Residue swaps in an antibody Fv against a Methanosphaera plasmid stabilization protein

The starting design is an antibody Fv that sits on a plasmid stabilization protein from Methanosphaera, mainly across its N-terminal segment and a neighboring loop. Numbering is sequential along each chain.

Target, possibly a single domain: MNYILQYTKHALKDLKKTKKKNLHDYNKLKEDLEKLRQNPYTSANINIKSSKCPRCKRMKSGTHRIIYYIHTTKPIIEIVMIIERKKNYRDF

Starting design: VH: EVQLVQSGAEVKKPGSSVKVSCKASGGSLRNYVISWVRQAPGQGLEWMGVIILRYDYINYAQKFQGRVTITADESTSTAYMELSSLRSEDTAVYYCARQDLGPNYVDYWGQGTLVTVSS VL: NFMLTQPHSVSESPGKTVTISCTRSSGSIGIIHVQWYQQRPGSAPTTVIYENNKRPSGVPDRFSGSIDSSSNSASLTISGLKTEDEADYYCQSLDPERLQQVFGGGTKLTVL

Backbone model:
Amino acid sequence: MNYILQYTKHALKDLKKTKKKNLHDYNKLKEDLEKLRQNPYTSANINIKSSKCPRCKRMKSGTHRIIYYIHTTKPIIEIVMIIERKKNYRDF
Amino acid sequence: EVQLVQSGAEVKKPGSSVKVSCKASGGSLRNYVISWVRQAPGQGLEWMGVIILRYDYINYAQKFQGRVTITADESTSTAYMELSSLRSEDTAVYYCARQDLGPNYVDYWGQGTLVTVSS
Amino acid sequence: NFMLTQPHSVSESPGKTVTISCTRSSGSIGIIHVQWYQQRPGSAPTTVIYENNKRPSGVPDRFSGSIDSSSNSASLTISGLKTEDEADYYCQSLDPERLQQVFGGGTKLTVL
């Protein structure tokens, strides 16, 4: 399986912050992003209805959530943002 | 306005190769999905493969794996599809199509290139 | 490794409604997204439906798409048929496991 991960500027910033703050969490995120890239339909995910990303899904990655969506005609998964699970964002 | 202009019709002998070009007149290829689709006379549409230059991504239809090569030249905004070991069954109109990388669905198709494979 | 099967032809009178089916041979229709293309003779295809039921800008709302899990199929419905709708119609989807584009065999729509 060979999807392309496309990162928003926000998602890249989130990853950079996590790498500086906690390398273990960063390595877990990278592992789970690779699993998502290999097959997004075998990962546990939840559809999120948000005005900011109406077609977003989320998945658990250790102490974080990965917010993403899957393009329909292209082999692309857009990584929208990465948030800490302790901060329960009401919109996600 | 983006136009995709393809190279002209070709007549080929069995066993040879053909290389069809697809030039984008109004923009770069780098941030787009370029697909190749063919249609034999009186038949349906058949996907051949895709290139996405931004990600160095190329994927081929299983049926054509080993016979098809898709490339692009960013400096001339031109994509290419080469099909080798031609057979009479490869007689078809060959289309290129361009889609952006965003979530909105917009596609543009070339005019098609007839390739005839005959003895 | 799935096929999309369409009827070979359909016909209907101007002003009426036609439905063209697209049946997935194996695996669930519910895990793919279906596009529909219109192709007039001598022309390149154009998209009339994407993501099962969405219309690109400029496509009239008399074109609609749907999914039916019980028959494992997608449908293109054209209401208020016009003579200009006479064309070949193809369903298409990305196979998510193999990243292969799959087209249906096509349906010739005749407007009598």

The target loop from Thr72 to Pro75 lies between the antibody chains. Heavy-chain Val33, Ile52 and Tyr105 rest against it, as do light-chain His33, Gln35 and Leu94, while the heavy-chain CDR3 backbone hydrogen-bonds to target Lys74. Heavy-chain Tyr55 and Tyr57 cover target Ile4, and light-chain Pro96 and Leu99 meet the region around target Tyr3. All structures and effects described here are computed predictions, plausible but untested by experiment.

The first variant swaps heavy-chain valine 33 to tyrosine and proline 103 to methionine, and predicted recognition of the target is intact. Tyr33 lies against target Pro75, whereas the valine met Lys74. Hydrogen bonds to that lysine pass from heavy-chain Asp100 and Gly102 to Met103 and Asn104, apparently an even trade. The starting design remains the running best.

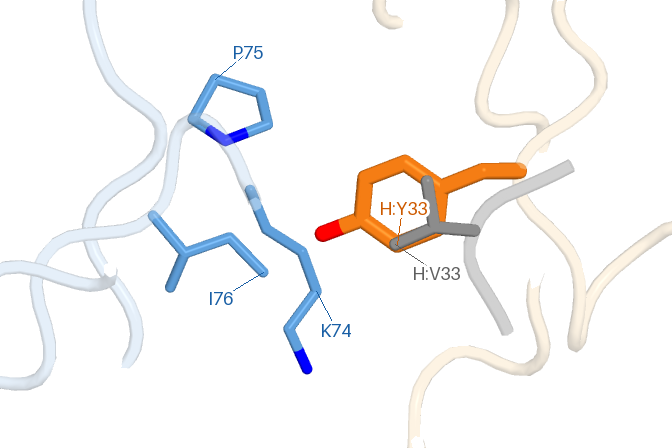
Heavy-chain valine 33 to tyrosine beside target Lys74, Pro75 and Ile76, with the old side chain gray, the new one orange and target residues blue. The close-ups each come from a single predicted structure, whose polar contacts are dashed; some don't hold up in repeat predictions, and the text doesn't count them.

With light-chain histidine 33 swapped to proline, affinity is estimated to be lower than that of the running best. The histidine, in CDR1, rests on target Thr72, but the variant cannot be placed reliably. Proline's rigid, nonpolar ring may suit this position poorly.

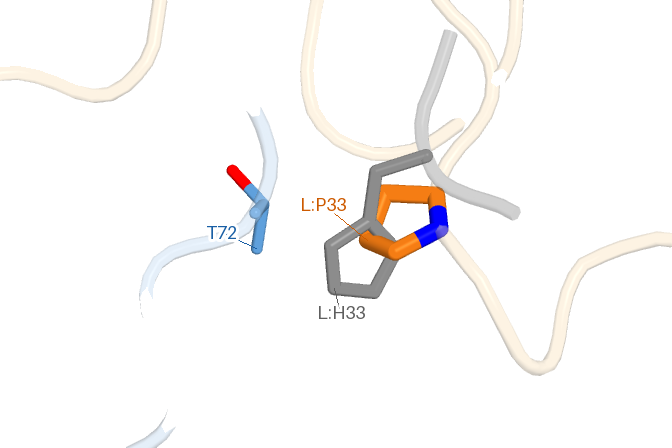
Light-chain histidine 33 to proline beside target Thr72.

When light-chain histidine 33 goes to serine, modelled affinity increases. Serine replaces the packing against target Thr72 with a hydrogen bond, suggesting that a small hydroxyl group suits the threonine better than a bulky ring. Heavy-chain Leu101 also gains contact with target Ile76. This becomes the running best.

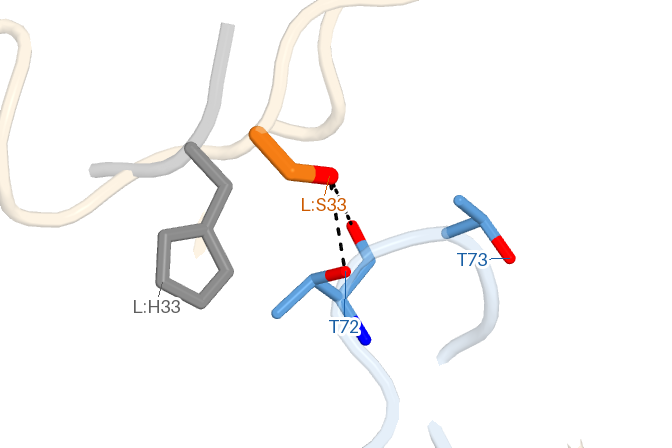
Light-chain histidine 33 to serine beside target Thr72 and Thr73.

In the variant swapping heavy-chain tyrosine 57 and glycine 102 both to serine, predicted recognition is poorer. Ser57, in CDR2, still touches target Ile4 but no longer reaches Pro75, while Ser102 keeps the backbone bond to target Lys74. A salt bridge from heavy-chain Asp100 to that lysine is lost, as is the light-chain Ser33 hydrogen bond. The missing ring is a plausible cause, though neither swap is isolated.

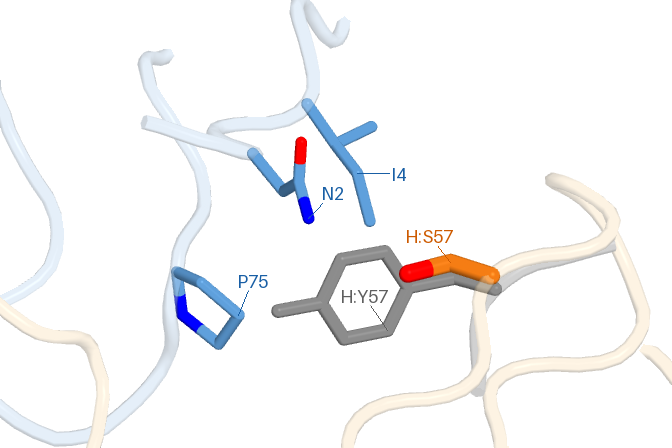
Heavy-chain tyrosine 57 to serine beside target Asn2, Ile4 and Pro75.

With heavy-chain glycine 102 swapped to lysine and light-chain serine 33 to histidine, estimated affinity is below that of the running best. Lys102 retains the backbone bond to target Lys74. His33 touches target Thr72 and Arg55, but hydrogen-bonds to the arginine rather than the threonine. This fits the earlier preference for serine, although the heavy-chain swap may contribute.

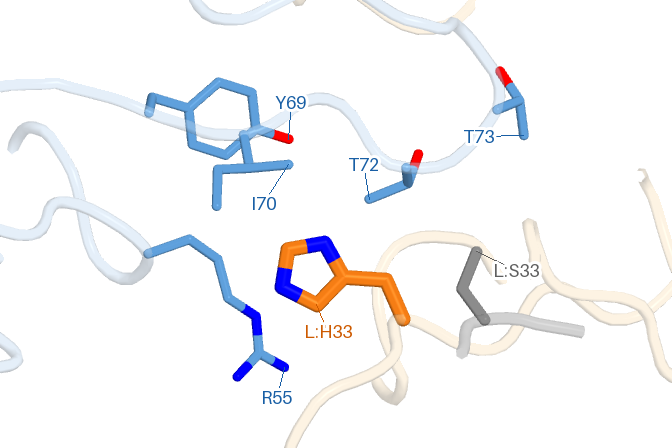
Light-chain serine 33 to histidine near target Arg55, Thr72 and Thr73.

On swapping heavy-chain glycine 102 to glutamate, light-chain leucine 94 to phenylalanine and light-chain arginine 98 to leucine, computed affinity decreases. Phe94 spreads across target Thr72 to Pro75, Glu102 keeps the backbone bond to target Lys74, and light-chain position 98 stays out of steady contact. However, light-chain Pro96 loses its backbone bond to target Tyr3, and the heavy-chain Asp100 salt bridge disappears. These losses may outweigh the broader packing.

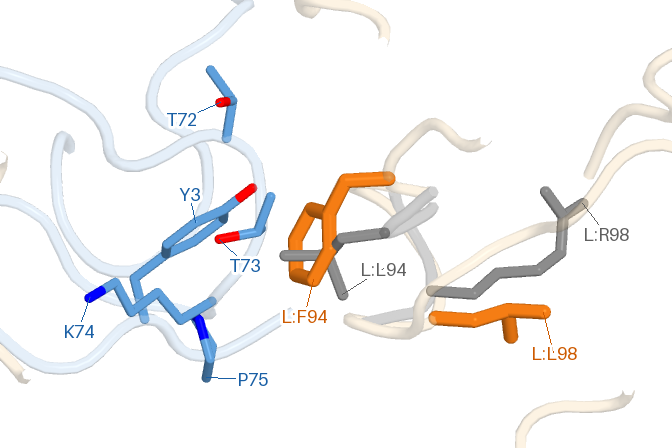
Light-chain leucine 94 to phenylalanine and arginine 98 to leucine, with target Tyr3 and Thr72 to Pro75.

In the variant swapping heavy-chain leucine 101 to isoleucine, light-chain leucine 94 to methionine and light-chain leucine 99 to histidine, recognition is expected to be intact. Ile101 still meets target Ile76, Met94 keeps target Lys74 but leaves Thr73, and His99 still covers target Tyr3 and Pro75. The replacements seem to fill similar roles, and none is carried forward.

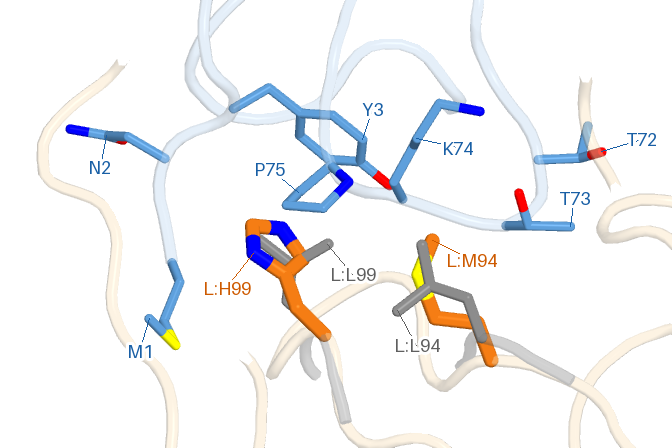
Light-chain leucine 99 to histidine and leucine 94 to methionine, with target Met1 to Tyr3 and Thr72 to Pro75.

For light-chain proline 96 to phenylalanine, affinity is estimated to be far lower than that of the running best. This CDR3 proline lies against target Tyr41 while its backbone bonds to target Tyr3. No dependable binding arrangement emerges with phenylalanine, perhaps because a compact, rigid residue is needed to shape the loop.

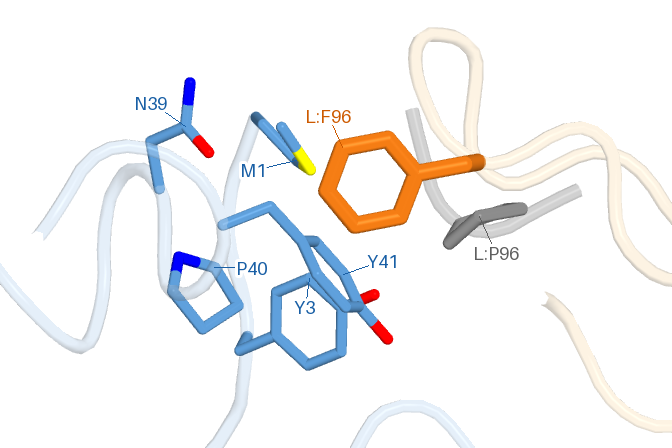
Light-chain proline 96 to phenylalanine, overlaid on the earlier design's pose near target Tyr3 and Tyr41.

When light-chain glutamine 35 goes to leucine, proline 96 to lysine and leucine 99 to methionine, predicted affinity decreases sharply. Beforehand, Gln35 only grazes target Thr73, while Leu99 covers target Asn2, Tyr3 and Pro75. The variant's placement is too uncertain to assign new contacts. Losing the light-chain proline again could account for the drop, but the other swaps may share in it.

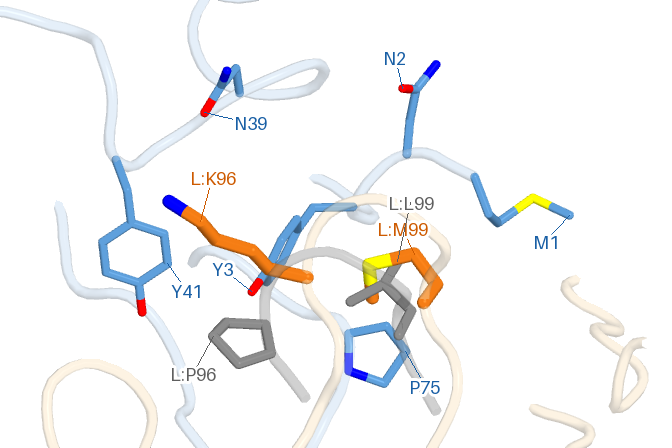
Light-chain leucine 99 to methionine and proline 96 to lysine near target Tyr3, Tyr41 and Pro75.

In the heavy-chain tyrosine 55 to lysine variant, modelled recognition is much poorer. The CDR2 tyrosine lies over Ile4 and Gln6 on a target strand and hydrogen-bonds to the glutamine. With lysine the complex has no well-defined arrangement, suggesting that a flexible, charged chain cannot replace a flat ring with a polar tip.

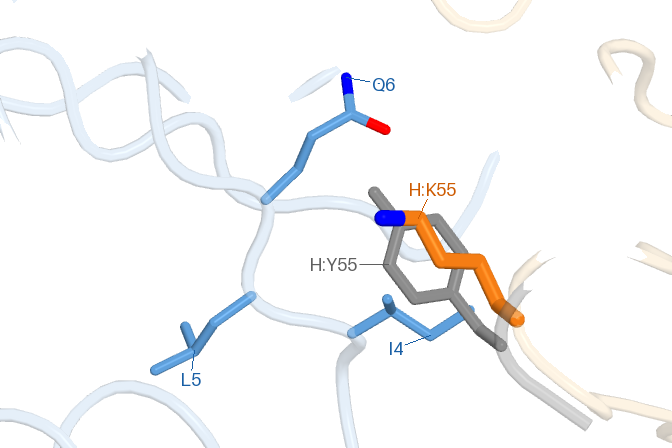
Heavy-chain tyrosine 55 to lysine beside target Ile4, Leu5 and Gln6.

With heavy-chain glycine 102 swapped to serine and light-chain leucine 94 to phenylalanine, estimated affinity is higher than that of the running best. Phe94 keeps the leucine's contacts with target Thr73 and Lys74 and adds Pro75, whose ring is a natural partner for an aromatic face. Ser102 keeps the backbone bond to target Lys74, and heavy-chain Pro103 settles against target His71. Heavy-chain Asp100 loses both its salt bridge and its backbone bond to the lysine, so these appear dispensable. Each swap has appeared in a poorer combination, and neither earns the credit alone. Both join the running best.

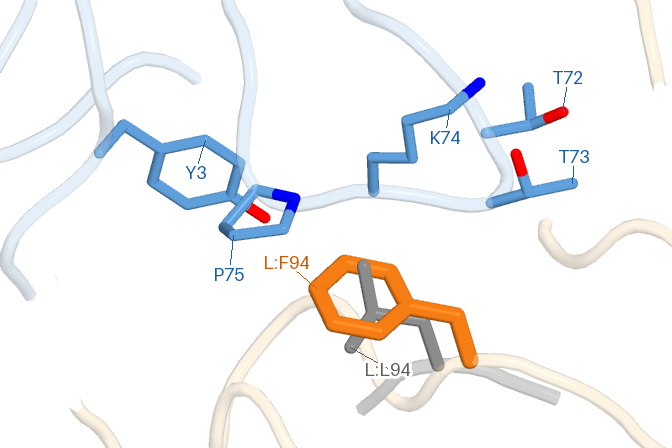
Light-chain leucine 94 to phenylalanine, with target Tyr3 and Thr72 to Pro75.

In the variant swapping heavy-chain leucine 53 to proline, light-chain glutamate 97 to lysine and light-chain arginine 98 to leucine, predicted recognition is essentially unchanged. Light-chain position 97 only brushes target Met1 with either charge, and the other two make no lasting contact before or after. The running best stands.

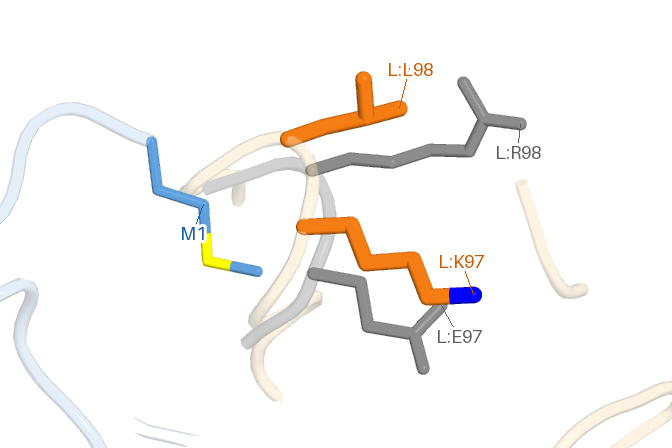
Light-chain glutamate 97 to lysine and arginine 98 to leucine near target Met1.

For heavy-chain aspartate 56 to glycine with light-chain serine 33 to proline, estimated affinity is far below that of the running best. Pro33 touches target Thr72 but lacks the serine's hydrogen bond, echoing the earlier proline result. Heavy-chain position 56 has no stable contact either way, though glycine might loosen the loop between the flanking tyrosines.

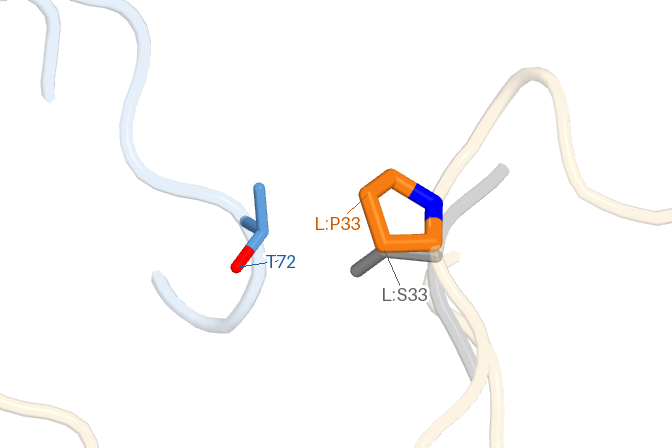
Light-chain serine 33 to proline beside target Thr72, with the old binder overlaid on the new pose.

On swapping heavy-chain leucine 53 to proline, light-chain glycine 30 to serine and light-chain glutamate 97 to lysine, computed affinity increases. The first two positions remain out of steady contact, and Lys97 merely skims target Met1. Light-chain Ser33 adds packing against target Thr72. Comparison with the similar triple swap points to adding light-chain Ser30 or retaining Arg98, but the contacts offer little explanation. This becomes the running best.

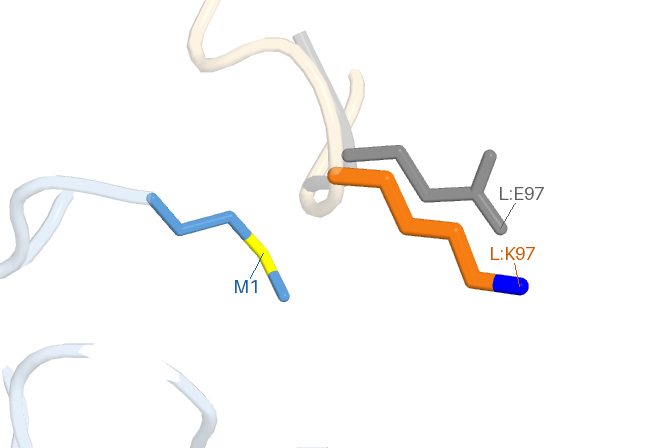
Light-chain glutamate 97 to lysine near target Met1.

In the light-chain glutamine 100 to histidine variant, modelled recognition is intact. Neither residue engages the target steadily. Added packing on target Thr72 and Pro75 may offset the lost bond from light-chain Gln101 to the target Thr73 backbone. The swap is not kept.

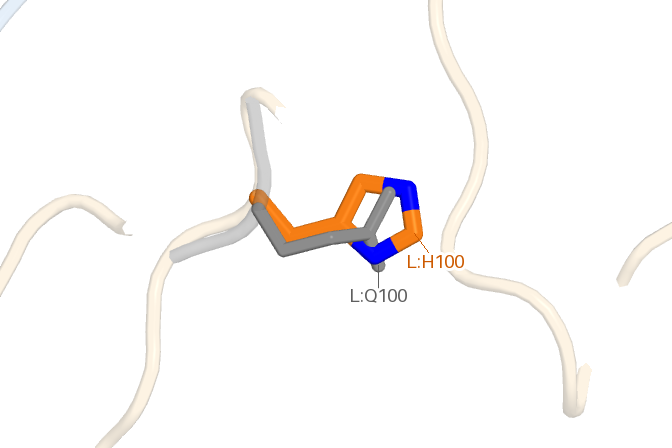
Light-chain glutamine 100 to histidine, with no target residue near enough to draw.

With heavy-chain aspartate 107 swapped to serine, light-chain isoleucine 32 to glycine and light-chain glutamine 100 to histidine, estimated affinity is close to that of the running best. All three positions are peripheral, with Gly32 just reaching target Thr72. Heavy-chain Gln99 gains hydrogen bonds to target Thr73 and Lys74, while light-chain Ser33 loses its packing. The running best is unchanged.

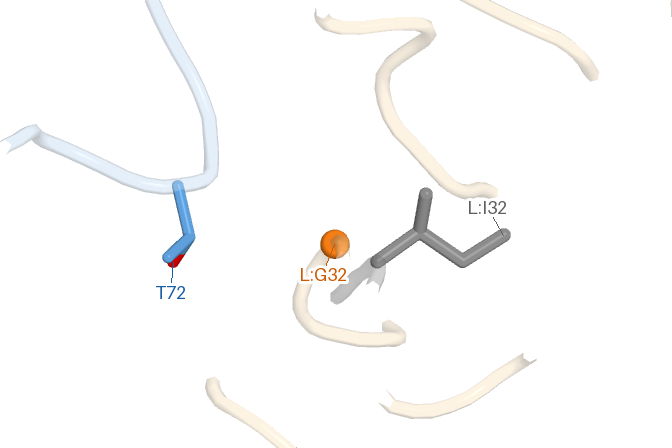
Light-chain isoleucine 32 to glycine near target Thr72.

When heavy-chain tyrosine 57 goes to lysine, predicted affinity decreases. Like serine earlier, lysine keeps contact with target Ile4 but misses Pro75, and heavy-chain Val33 also leaves target Lys74. This single swap supports the inference that the ring is valuable because it spans the target's strand and loop.

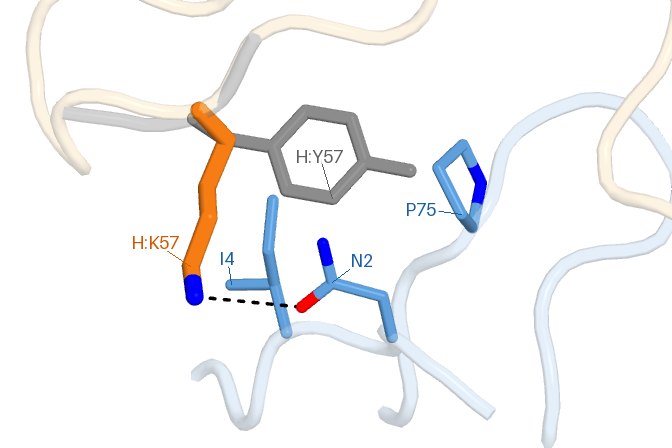
Heavy-chain tyrosine 57 to lysine beside target Asn2, Ile4 and Pro75.

In the light-chain lysine 97 to valine variant, recognition is expected to be intact. Both side chains make only glancing contact with target Met1, so charge here seems to matter little. Lysine is retained.

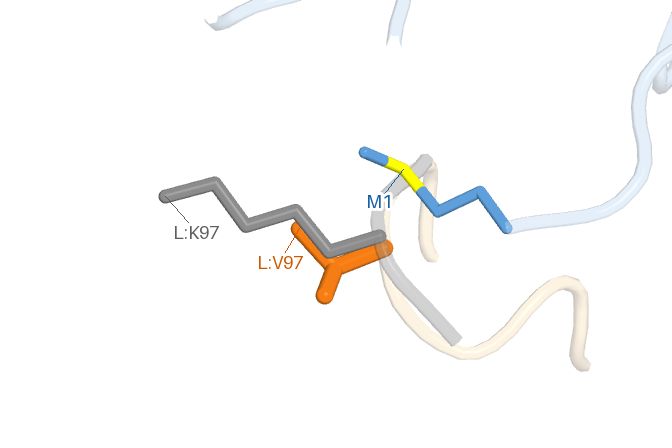
Light-chain lysine 97 to valine near target Met1.

The best design overall carries heavy-chain Pro53 and Ser102 with light-chain Ser30, Ser33, Phe94 and Lys97. It has a confidently modelled interface and is predicted to bind far better than the starting design.

Final design: VH: EVQLVQSGAEVKKPGSSVKVSCKASGGSLRNYVISWVRQAPGQGLEWMGVIIPRYDYINYAQKFQGRVTITADESTSTAYMELSSLRSEDTAVYYCARQDLSPNYVDYWGQGTLVTVSS VL: NFMLTQPHSVSESPGKTVTISCTRSSGSISIISVQWYQQRPGSAPTTVIYENNKRPSGVPDRFSGSIDSSSNSASLTISGLKTEDEADYYCQSFDPKRLQQVFGGGTKLTVL

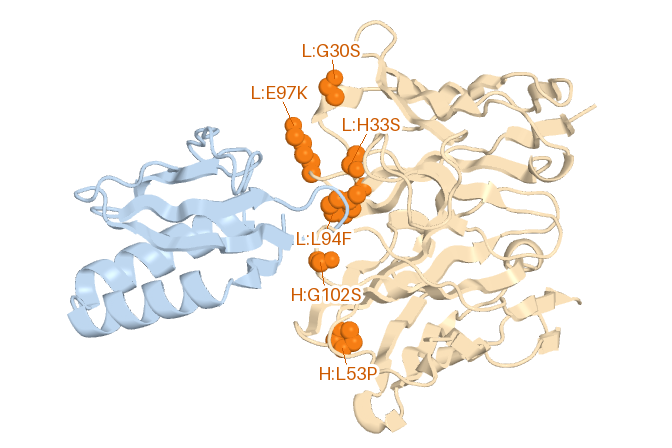
The whole final complex, with the target pale blue, the binder pale orange and side chains that differ from the start as orange spheres.

The predictions favor a binder that holds the target's Thr72 to Pro75 loop and N-terminal segment together. On the heavy chain, they favor Tyr55 over target Ile4 and Gln6, Tyr57 spanning target Ile4 and Pro75, and CDR3 backbone bonds to target Lys74. On the light chain, they favor a small hydrogen-bonding serine at 33 for target Thr72, a compact proline at 96 against target Tyr3 and Tyr41, and an aromatic phenylalanine at 94 when paired with heavy-chain Ser102. Light-chain positions 97 and 100 appear tolerant. The predictions argue against proline at light-chain 33, large replacements for light-chain Pro96, and exchanging heavy-chain Tyr55 or Tyr57 for a flexible, charged lysine.